A Helical Minibinder on a Fungal Stress-Response A/B Barrel Protein: A Case Study

The target is the stress-response A/B barrel domain-containing protein from Fusarium.

Target sequence: MANRIHRITMFKMPSKDDQAVLLEQYNKLSANQQKDGKPYILSMVVGAADEDARSQGYHFVSKTEFASMEDMKYYDDECKAHNDLKTAVKTLGVQGVLTIYFKPQAIGGVDNA

Starting binder sequence: NNNSQEEVDELISELFKMGVKLREKLDKGELTFDDLREFRKLLRKLRKKSTKKTEITRRVLERYYKKLKKAAKKLARKKKKKQ

A model of the two together, with the target as the first chain:
């Protein structure tokens, strides 16, 4: 039974224009991502952070899900669409990046009851 | 129109790739005004072909060009003082 790998990446990126570029790059990633000619990223949710004092300066978040550690390693090391996104990000005003990943240990919410 | 948008997207992708290579030259202390000529040429092409959907990306890439140009100027001044 395969457990999904969940991944969160958050960016400190104060420029609204840079955030709009990053969002468009994630749209391109979603459209072009492939492994062996097939889409492999199981879920992708991306957005600019709404204002909140608890955000600690993070402005933008993406959440992705993969079928395996192997697919997440492919995402980091080999995926052309993700490499294109990383190339674009190098031209943007990034002041910090947080990436964490995990396997679900508890699942809840009314949609999962 | 898909062909026009695809051409703009490829131009934007090339500008990002070139921008990273130019930054790498800057980090090595090797960036010159001549290195920026092709980037400026592609930016002019983007200005002509850009739509409302790509305007923000064009603006960000133009800002990035201005930063590289300023950095190249500073590097040129530094090299003249050491000569």
């Amino acid at each position: 039974m395969a457990n999904r790998i969940h991944r969160i990446t958050m960016f400190k990126m104060p420029s609204k224009d840079d955030q709009a570029v990053l969002l468009e790059q994630y749209n391109k990633l979603s459209a072009n991502q492939q492994k062996d000619g097939k889409p492999y990223i199981l879920s992708m949710v991306v957005g600019a952070a709404d204002e909140d004092a608890r955000s600690q300066g993070y402005h933008f978040v993406s959440k992705t899900e993969f079928a395996s550690m192997e697919d997440m390693k492919y995402y980091d090391d080999e995926c052309k669409a993700h490499n294109d996104l990383k190339t674009a990000v190098k031209t943007l005003g990034v002041q910090g990046v947080l990436t964490i990943y995990f396997k679900p240990q508890a699942i809840g919410g009314v949609d999962n009851a | 129109n898909n062909n026009s948008q695809e051409e703009v997207d490829e131009l934007i992708s090339e500008l990002f790739k070139m921008g990273v290579k130019l930054r790498e030259k800057l980090d090595k202390g090797e960036l010159t005004f001549d290195d920026l000529r092709e980037f400026r040429k592609l930016l002019r092409k983007l200005r002509k072909k850009s739509t409302k959907k790509t305007e923000i990306t064009r603006r960000v890439l133009e800002r990035y060009y201005k930063k590289l140009k300023k950095a190249a100027k500073k590097l040129a001044r530094k090299k003249k003082k050491k000569q």

The structures and binding effects described here were all computed; none was measured.

1. The first variant carried S13K + V20A + V60S, set against the starting design. In helix 1 of the binder, Ser13 touched nothing lasting on the target, while Val20 lay against the target's Thr87 and Lys90. In helix 3, Val60 rested on Asp17 and Val21. Predicted binding affinity following S13K + V20A + V60S turned out higher, and this variant became the incumbent. Lys13 formed a salt bridge with Asp84, despite having Lys80 nearby, and Ser60 hydrogen-bonded to Asp18. Ala20 kept only Lys90. Elsewhere Phe16 reached Val21, and Arg23 hydrogen-bonded to the backbone of Lys90, though the binder's Asp9 lost its salt bridge with Lys28. The new polar partners for two target acids probably helped, but the three replacements were not separated.

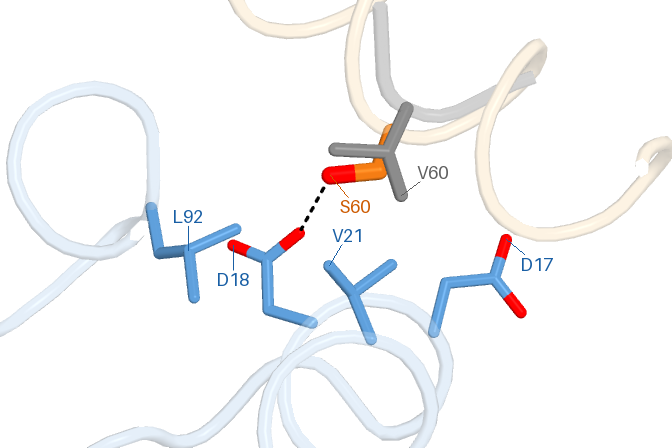
V60S near the target's Asp17, Asp18, Val21 and Leu92, with the old side chain in gray, the new one in orange and target residues in blue. Here and below, any dashes link polar atoms that lie close in one sampled model; the discussion ignores those that don't recur across predictions.

2. The next variant combined R23Q + Y64H. In the incumbent, Arg23 on helix 1 hydrogen-bonded to the backbone of the target's Lys90, and Tyr64 on helix 3 lay against Thr91. Predicted binding of the target after R23Q + Y64H remained comparable, so the incumbent stayed. Gln23 only grazed Lys90, but His64 still covered Thr91, and the binder's own Glu24 gained a salt bridge with Lys90. That new ionic contact may have offset the lost hydrogen bond.

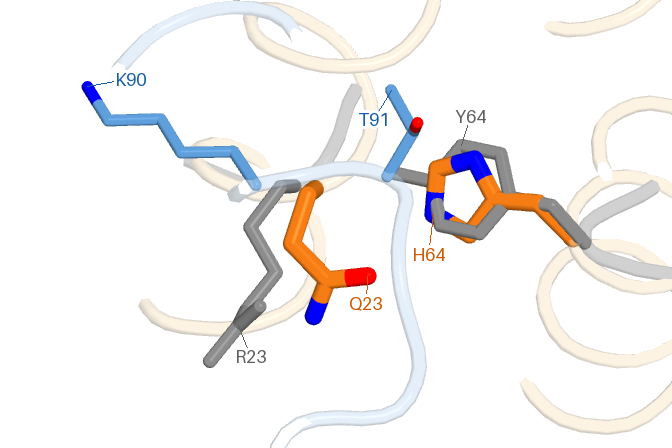
R23Q and Y64H beside the target's Lys90 and Thr91.

3. Here the replacements were F16V + R23F + Y64H. Phe16, on helix 1, sat against the target's Val21, Ala88 and Thr91; Arg23 and Tyr64 held Lys90 and Thr91 as before. Next to the incumbent, the F16V + R23F + Y64H variant was predicted to bind the target much worse, and it was set aside. The model did not place this binder on the target with any confidence, so no new contacts can be read. Y64H had been tolerated alongside R23Q, which makes F16V or R23F the likelier source of trouble; valine is much smaller than phenylalanine and would fill less of the space.

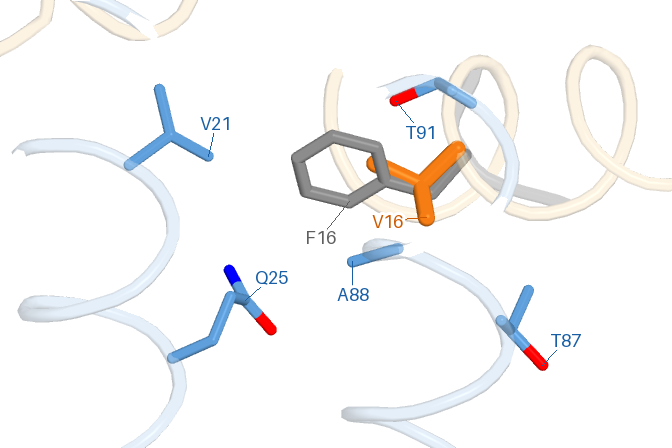
F16V laid onto the earlier design's pose, near the target's Val21, Gln25, Thr87, Ala88 and Thr91.

4. This variant paired R23V + Y64R, again replacing the side chains that met the Lys90 backbone and Thr91. With R23V + Y64R, binding was predicted to be weakened relative to the incumbent, which was kept. Val23 made only slight contact with Lys90. Arg64 still lay against Thr91 and added hydrogen bonds to the backbone of Thr91 and Leu92, while Thr57 of the binder reached Val21. The extra contacts do not explain the loss; one possibility is that another positive charge was unwelcome near Lys90.

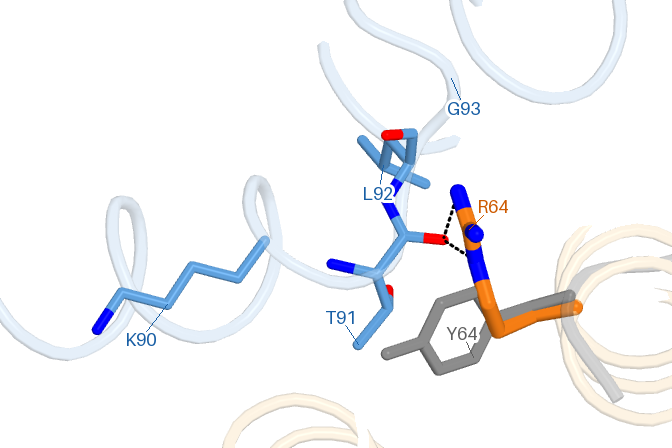
Y64R near the target's Lys90, Thr91, Leu92 and Gly93.

5. Three replacements came together: K13R + R59F + K67L. Lys13 held its salt bridge with the target's Asp84, Arg59 on helix 3 formed one with Asp17, and Lys67, farther along that helix, just brushed Gly93. The interaction made by the K13R + R59F + K67L variant was predicted to lose a great deal of strength against the incumbent, which remained in place. Arg13 preserved the salt bridge with Asp84. Phe59, however, scarcely met Asp17, and Leu67 met nothing lasting. The likeliest cause is R59F, since an uncharged ring cannot pair with an aspartate.

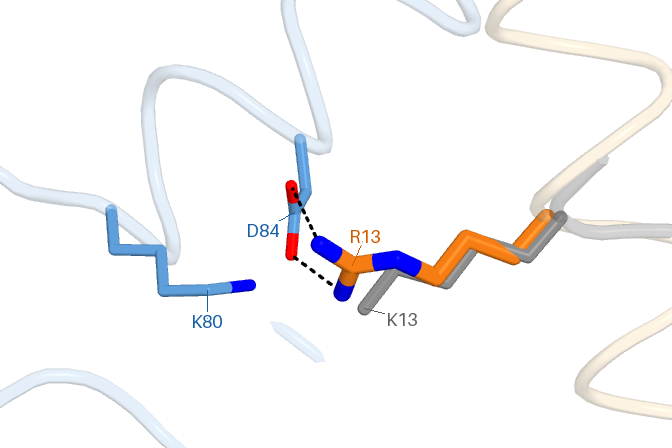
K13R beside the target's Lys80 and Asp84.

6. The replacements were R23I + L61E + R63K. Arg23 bonded to the Lys90 backbone, Leu61 on helix 3 made faint contact with Thr91, and Arg63 formed salt bridges with the target's Asp17 and Asp18 and a hydrogen bond to Ser15. Predicted binding affinity following R23I + L61E + R63K turned out far lower, and the incumbent stood. No trustworthy bound arrangement emerged, so the contacts cannot assign blame. L61E is a plausible contributor, because it put a charge where a greasy side chain had been.

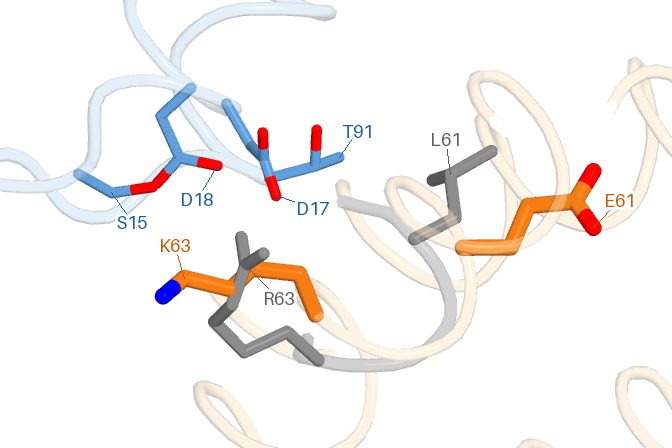
L61E and R63K near the target's Ser15, Asp17, Asp18 and Thr91.

7. This variant held F16L + R63W, touching the residue that covered Val21, Ala88 and Thr91 and the arginine that met Ser15, Asp17 and Asp18. Predicted binding of the target by this binder after F16L + R63W deteriorated sharply, and the incumbent was retained. Leu16 kept Ala88 and Thr91, with its backbone hydrogen-bonded to Thr91, but lost Val21. Trp63 found no lasting partner. Ala20 and Glu24 of the binder gained contacts with Thr87, Thr91 and Lys90, while Ile56 lost Ala20. Tryptophan's lack of charge toward the two aspartates probably mattered, though F16L may share the cost.

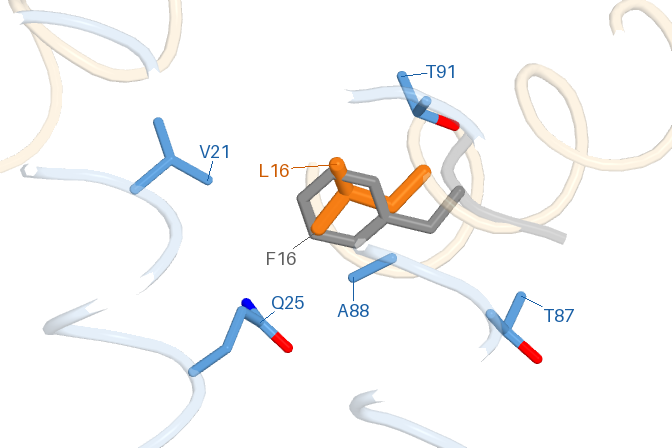
F16L near the target's Val21, Gln25, Thr87, Ala88 and Thr91.

8. The set was R23E + S60N + L61F. Arg23 bonded to the backbone of Lys90, Ser60 hydrogen-bonded to the target's Asp18, and Leu61 lightly met Thr91. Next to the incumbent, the R23E + S60N + L61F variant was predicted to bind the target much worse, and it was not carried forward. The binder could not be placed reliably, so the contacts do not explain the result. The larger side chains at positions 60 and 61 may have crowded the helix against the target.

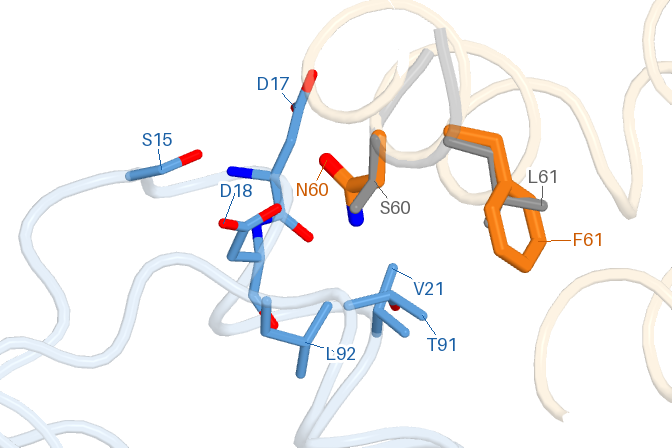
S60N and L61F laid onto the earlier design's pose, near the target's Ser15, Asp17, Asp18, Val21, Thr91 and Leu92.

9. The replacements were K13Y + F16V, neighbors on the same face of helix 1. Lys13 paired with the target's Asp84, and Phe16 covered Val21, Ala88 and Thr91. For K13Y + F16V, the predicted binding was weakened relative to the incumbent, which stayed. Tyr13 barely met Lys80, and Val16 reached only Thr87 and Ala88. Arg23 and Glu24 of the binder both gained contact with Lys90, evidently without making up the difference. Loss of the lysine's charge and of the phenylalanine's bulk are both reasonable suspects.

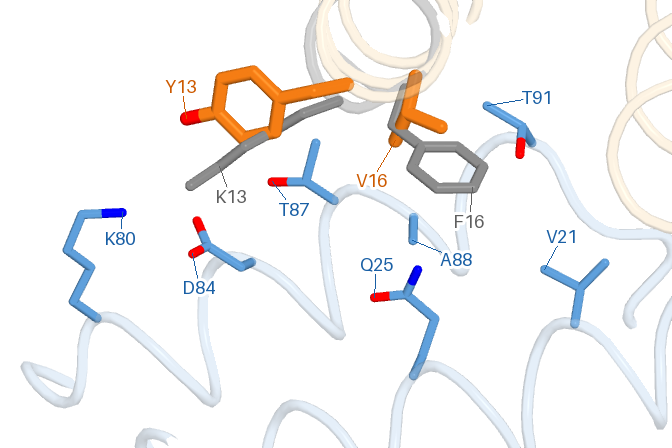
K13Y and F16V near the target's Val21, Gln25, Lys80, Asp84, Thr87, Ala88 and Thr91.

10. This variant carried D9E + I56F. Asp9, near the start of helix 1, had no lasting target contact, and Ile56 on helix 3 lay against the target's Asp17 and Ala20. The interaction made by the D9E + I56F variant was predicted to gain strength over the incumbent, and it became the new incumbent. Glu9 formed a salt bridge with Lys28, though close to the target's Glu24. Phe56 covered Val21 and Glu24 as well as Asp17 and Ala20, and Thr57 reached Val21, while Phe16 let go of Thr91. Longer reach at position 9 and a larger surface at 56 probably both suited the site, but their shares are unknown.

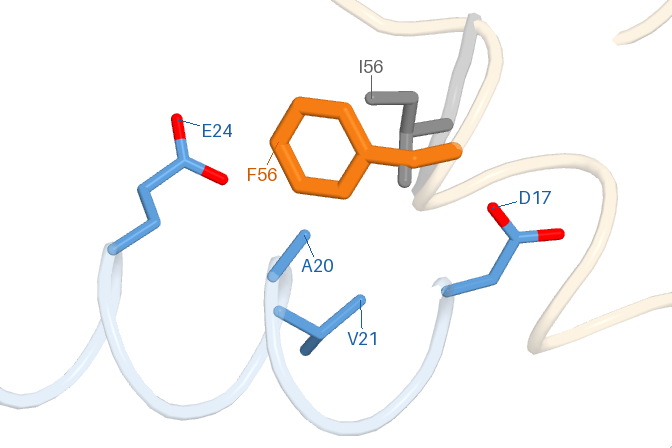
I56F near the target's Asp17, Ala20, Val21 and Glu24.

11. Against the new incumbent came K17E + F56I + Y64F. Lys17 on helix 1 skimmed the target's Thr87, Phe56 covered Asp17, Ala20, Val21 and Glu24, and Tyr64 lay on Thr91. Predicted binding affinity following K17E + F56I + Y64F turned out essentially unchanged, so the incumbent stayed. Ile56 fell back to Asp17 and Ala20, and Thr57 lost Val21. Glu17 settled against Thr87, Phe64 kept Thr91, and Phe16 and Leu61 reached Thr91 too. Those gains may have balanced the smaller side chain at 56.

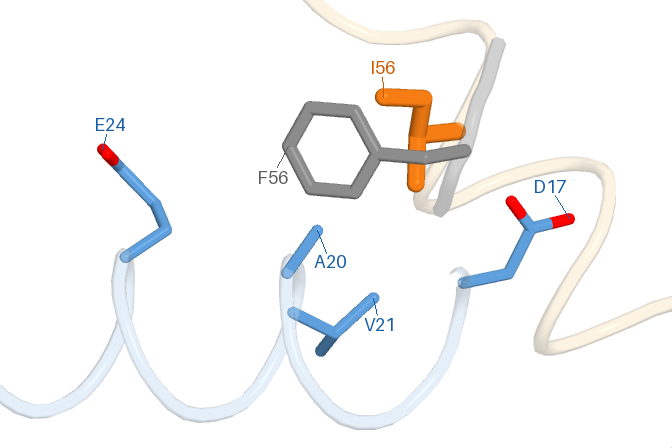
F56I near the target's Asp17, Ala20, Val21 and Glu24.

12. The replacements were K13Q + F16Y + R63K. Lys13 paired with the target's Asp84, Phe16 lay on Val21 and Ala88, and Arg63 held Ser15 and Asp18. Predicted binding of the target by this binder after K13Q + F16Y + R63K deteriorated, and the incumbent was kept. Lys63 preserved both of the arginine's interactions. Gln13 only skimmed Lys28, and Tyr16 kept Ala88 but not Val21. Losing the charge that faced Asp84 probably contributed, alongside any cost of the added hydroxyl at 16.

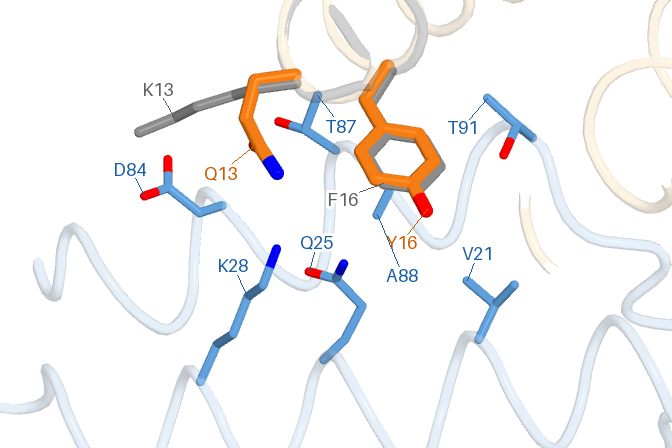
K13Q and F16Y near the target's Val21, Gln25, Lys28, Asp84, Thr87, Ala88 and Thr91.

13. This variant had F16Q + K53Y. Phe16 lay on the target's Val21 and Ala88; Lys53, in a loop of the binder, had no lasting target contact. Next to the incumbent, the F16Q + K53Y variant was predicted to bind the target worse, and it was dropped. Gln16 held Ala88 alone, Tyr53 still touched nothing lasting, and Leu61 gained Thr91. With position 53 away from the interface, the loss most likely came from putting a polar side chain against Val21 and Ala88.

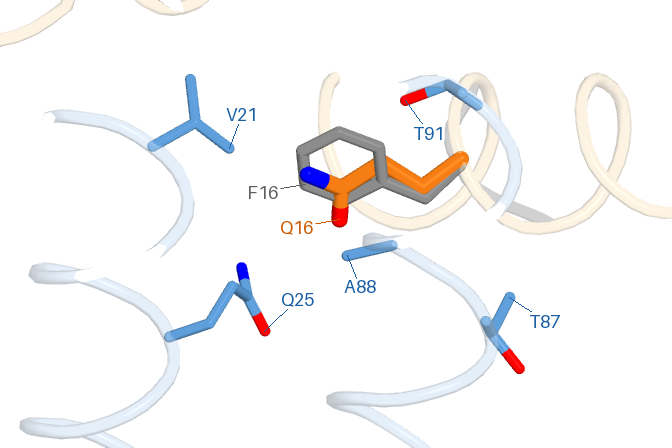
F16Q near the target's Val21, Gln25, Thr87, Ala88 and Thr91.

14. K13R + F16L returned to the lysine that paired with the target's Asp84 and the phenylalanine on Val21 and Ala88. For K13R + F16L, predicted binding was greatly weakened relative to the incumbent, which stayed. Arg13 made no lasting contact, unlike the same replacement in variant 5. Leu16 lay on Ala88 and Thr91 but not Val21, and the binder's Glu24 gained a salt bridge with Lys90. The lost ion pair may have contributed, yet these contacts do not fully account for so large a drop.

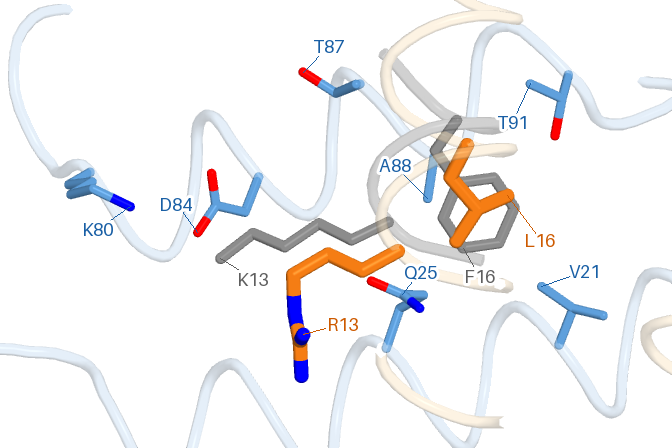
K13R and F16L near the target's Val21, Gln25, Lys80, Asp84, Thr87, Ala88 and Thr91.

15. The set was R23D + F56Q + Y64F. Arg23 bonded to the backbone of the target's Lys90, Phe56 covered Asp17, Ala20, Val21 and Glu24, and Tyr64 lay on Thr91. The interaction made by the R23D + F56Q + Y64F variant was predicted to keep roughly the strength of the incumbent, which was not displaced. Asp23 just grazed Lys90, Gln56 retained Asp17 and Ala20, and Phe64 retained Thr91. The surviving aromatic contact at 64 may have helped, but the contacts do not show what offset the losses.

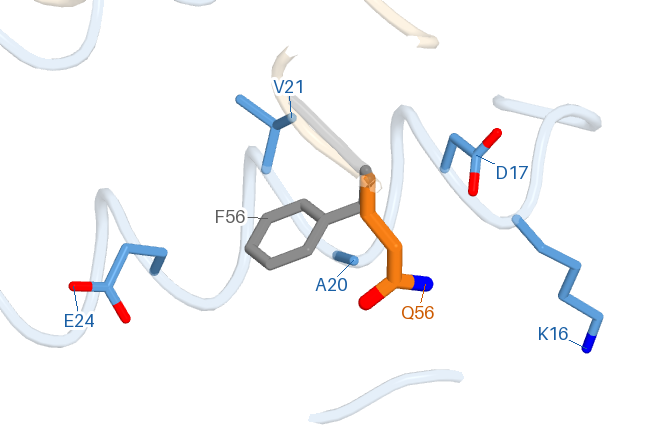
F56Q near the target's Lys16, Asp17, Ala20, Val21 and Glu24.

16. The replacements were F56L + R59H, both on helix 3. Phe56 spread over the target's Asp17, Ala20, Val21 and Glu24, and Arg59 both lay against Asp17 and formed a salt bridge with it. Predicted binding affinity following F56L + R59H turned out lower, and the incumbent stayed. Leu56 made only weak contact with Asp17, Ala20 and Val21, His59 hardly met Asp17, and Thr57 lost Val21, though Phe16 regained Thr91. Loss of the arginine's ion pair is a likely cause, with the smaller side chain at 56 a possible second.

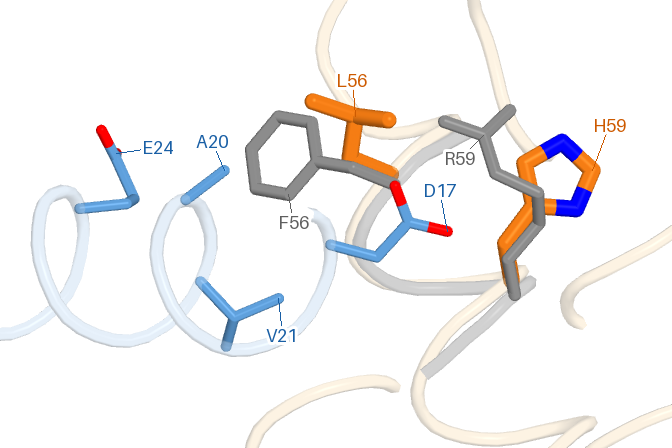
F56L and R59H near the target's Asp17, Ala20, Val21 and Glu24.

The best design overall was the variant from paragraph 10, which joined D9E + I56F to the earlier S13K + V20A + V60S.

Final binder sequence: NNNSQEEVEELIKELFKMGAKLREKLDKGELTFDDLREFRKLLRKLRKKSTKKTEFTRRSLERYYKKLKKAAKKLARKKKKKQ

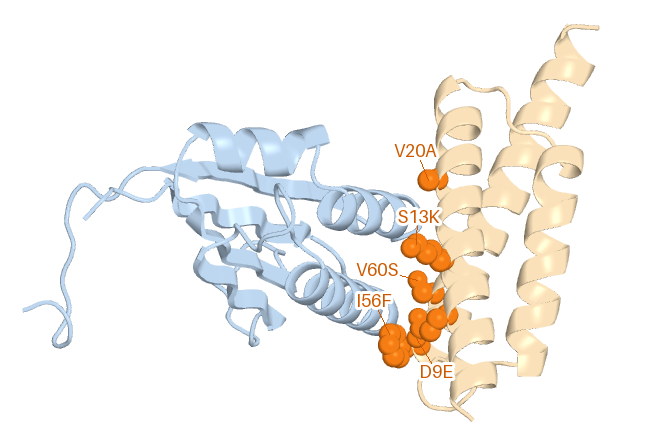
The whole final complex, with the target in pale blue, the binder in pale orange and the side chains that differ from the start as orange spheres.

What the predictions favor is a binder that places one aromatic side chain in a small greasy patch and surrounds it with well-matched charges. Position 16 is the clearest case: phenylalanine against Val21 and Ala88 was favored, and every variant with valine, leucine, tyrosine or glutamine there fared worse. Only the glutamine result comes close to isolating the position.

On helix 3, arginines at 59 and 63 suit the acidic pair Asp17 and Asp18. Uncharged rings there accompanied losses, always with other replacements; lysine at 63 could keep the contacts. Serine at 60 offers Asp18 a small polar partner. Lysine at 13 suits Asp84 and glutamate at 9 suits Lys28, though neither was tested alone.

Other positions appear more forgiving. At 64, a ring over Thr91 seems sufficient, whether tyrosine, histidine or phenylalanine. Arginine at 23 was replaceable by glutamine or aspartate in some combinations, while variants with valine, isoleucine, phenylalanine or glutamate there lost ground. Phenylalanine at 56 gives the broadest coverage, but isoleucine and glutamine held level in company, so its advantage remains uncertain.

The predictions advise against shrinking or polarizing position 16, removing the positive charges that face the target's aspartates, and putting a charge or extra bulk at 61, with the last point resting only on combined replacements.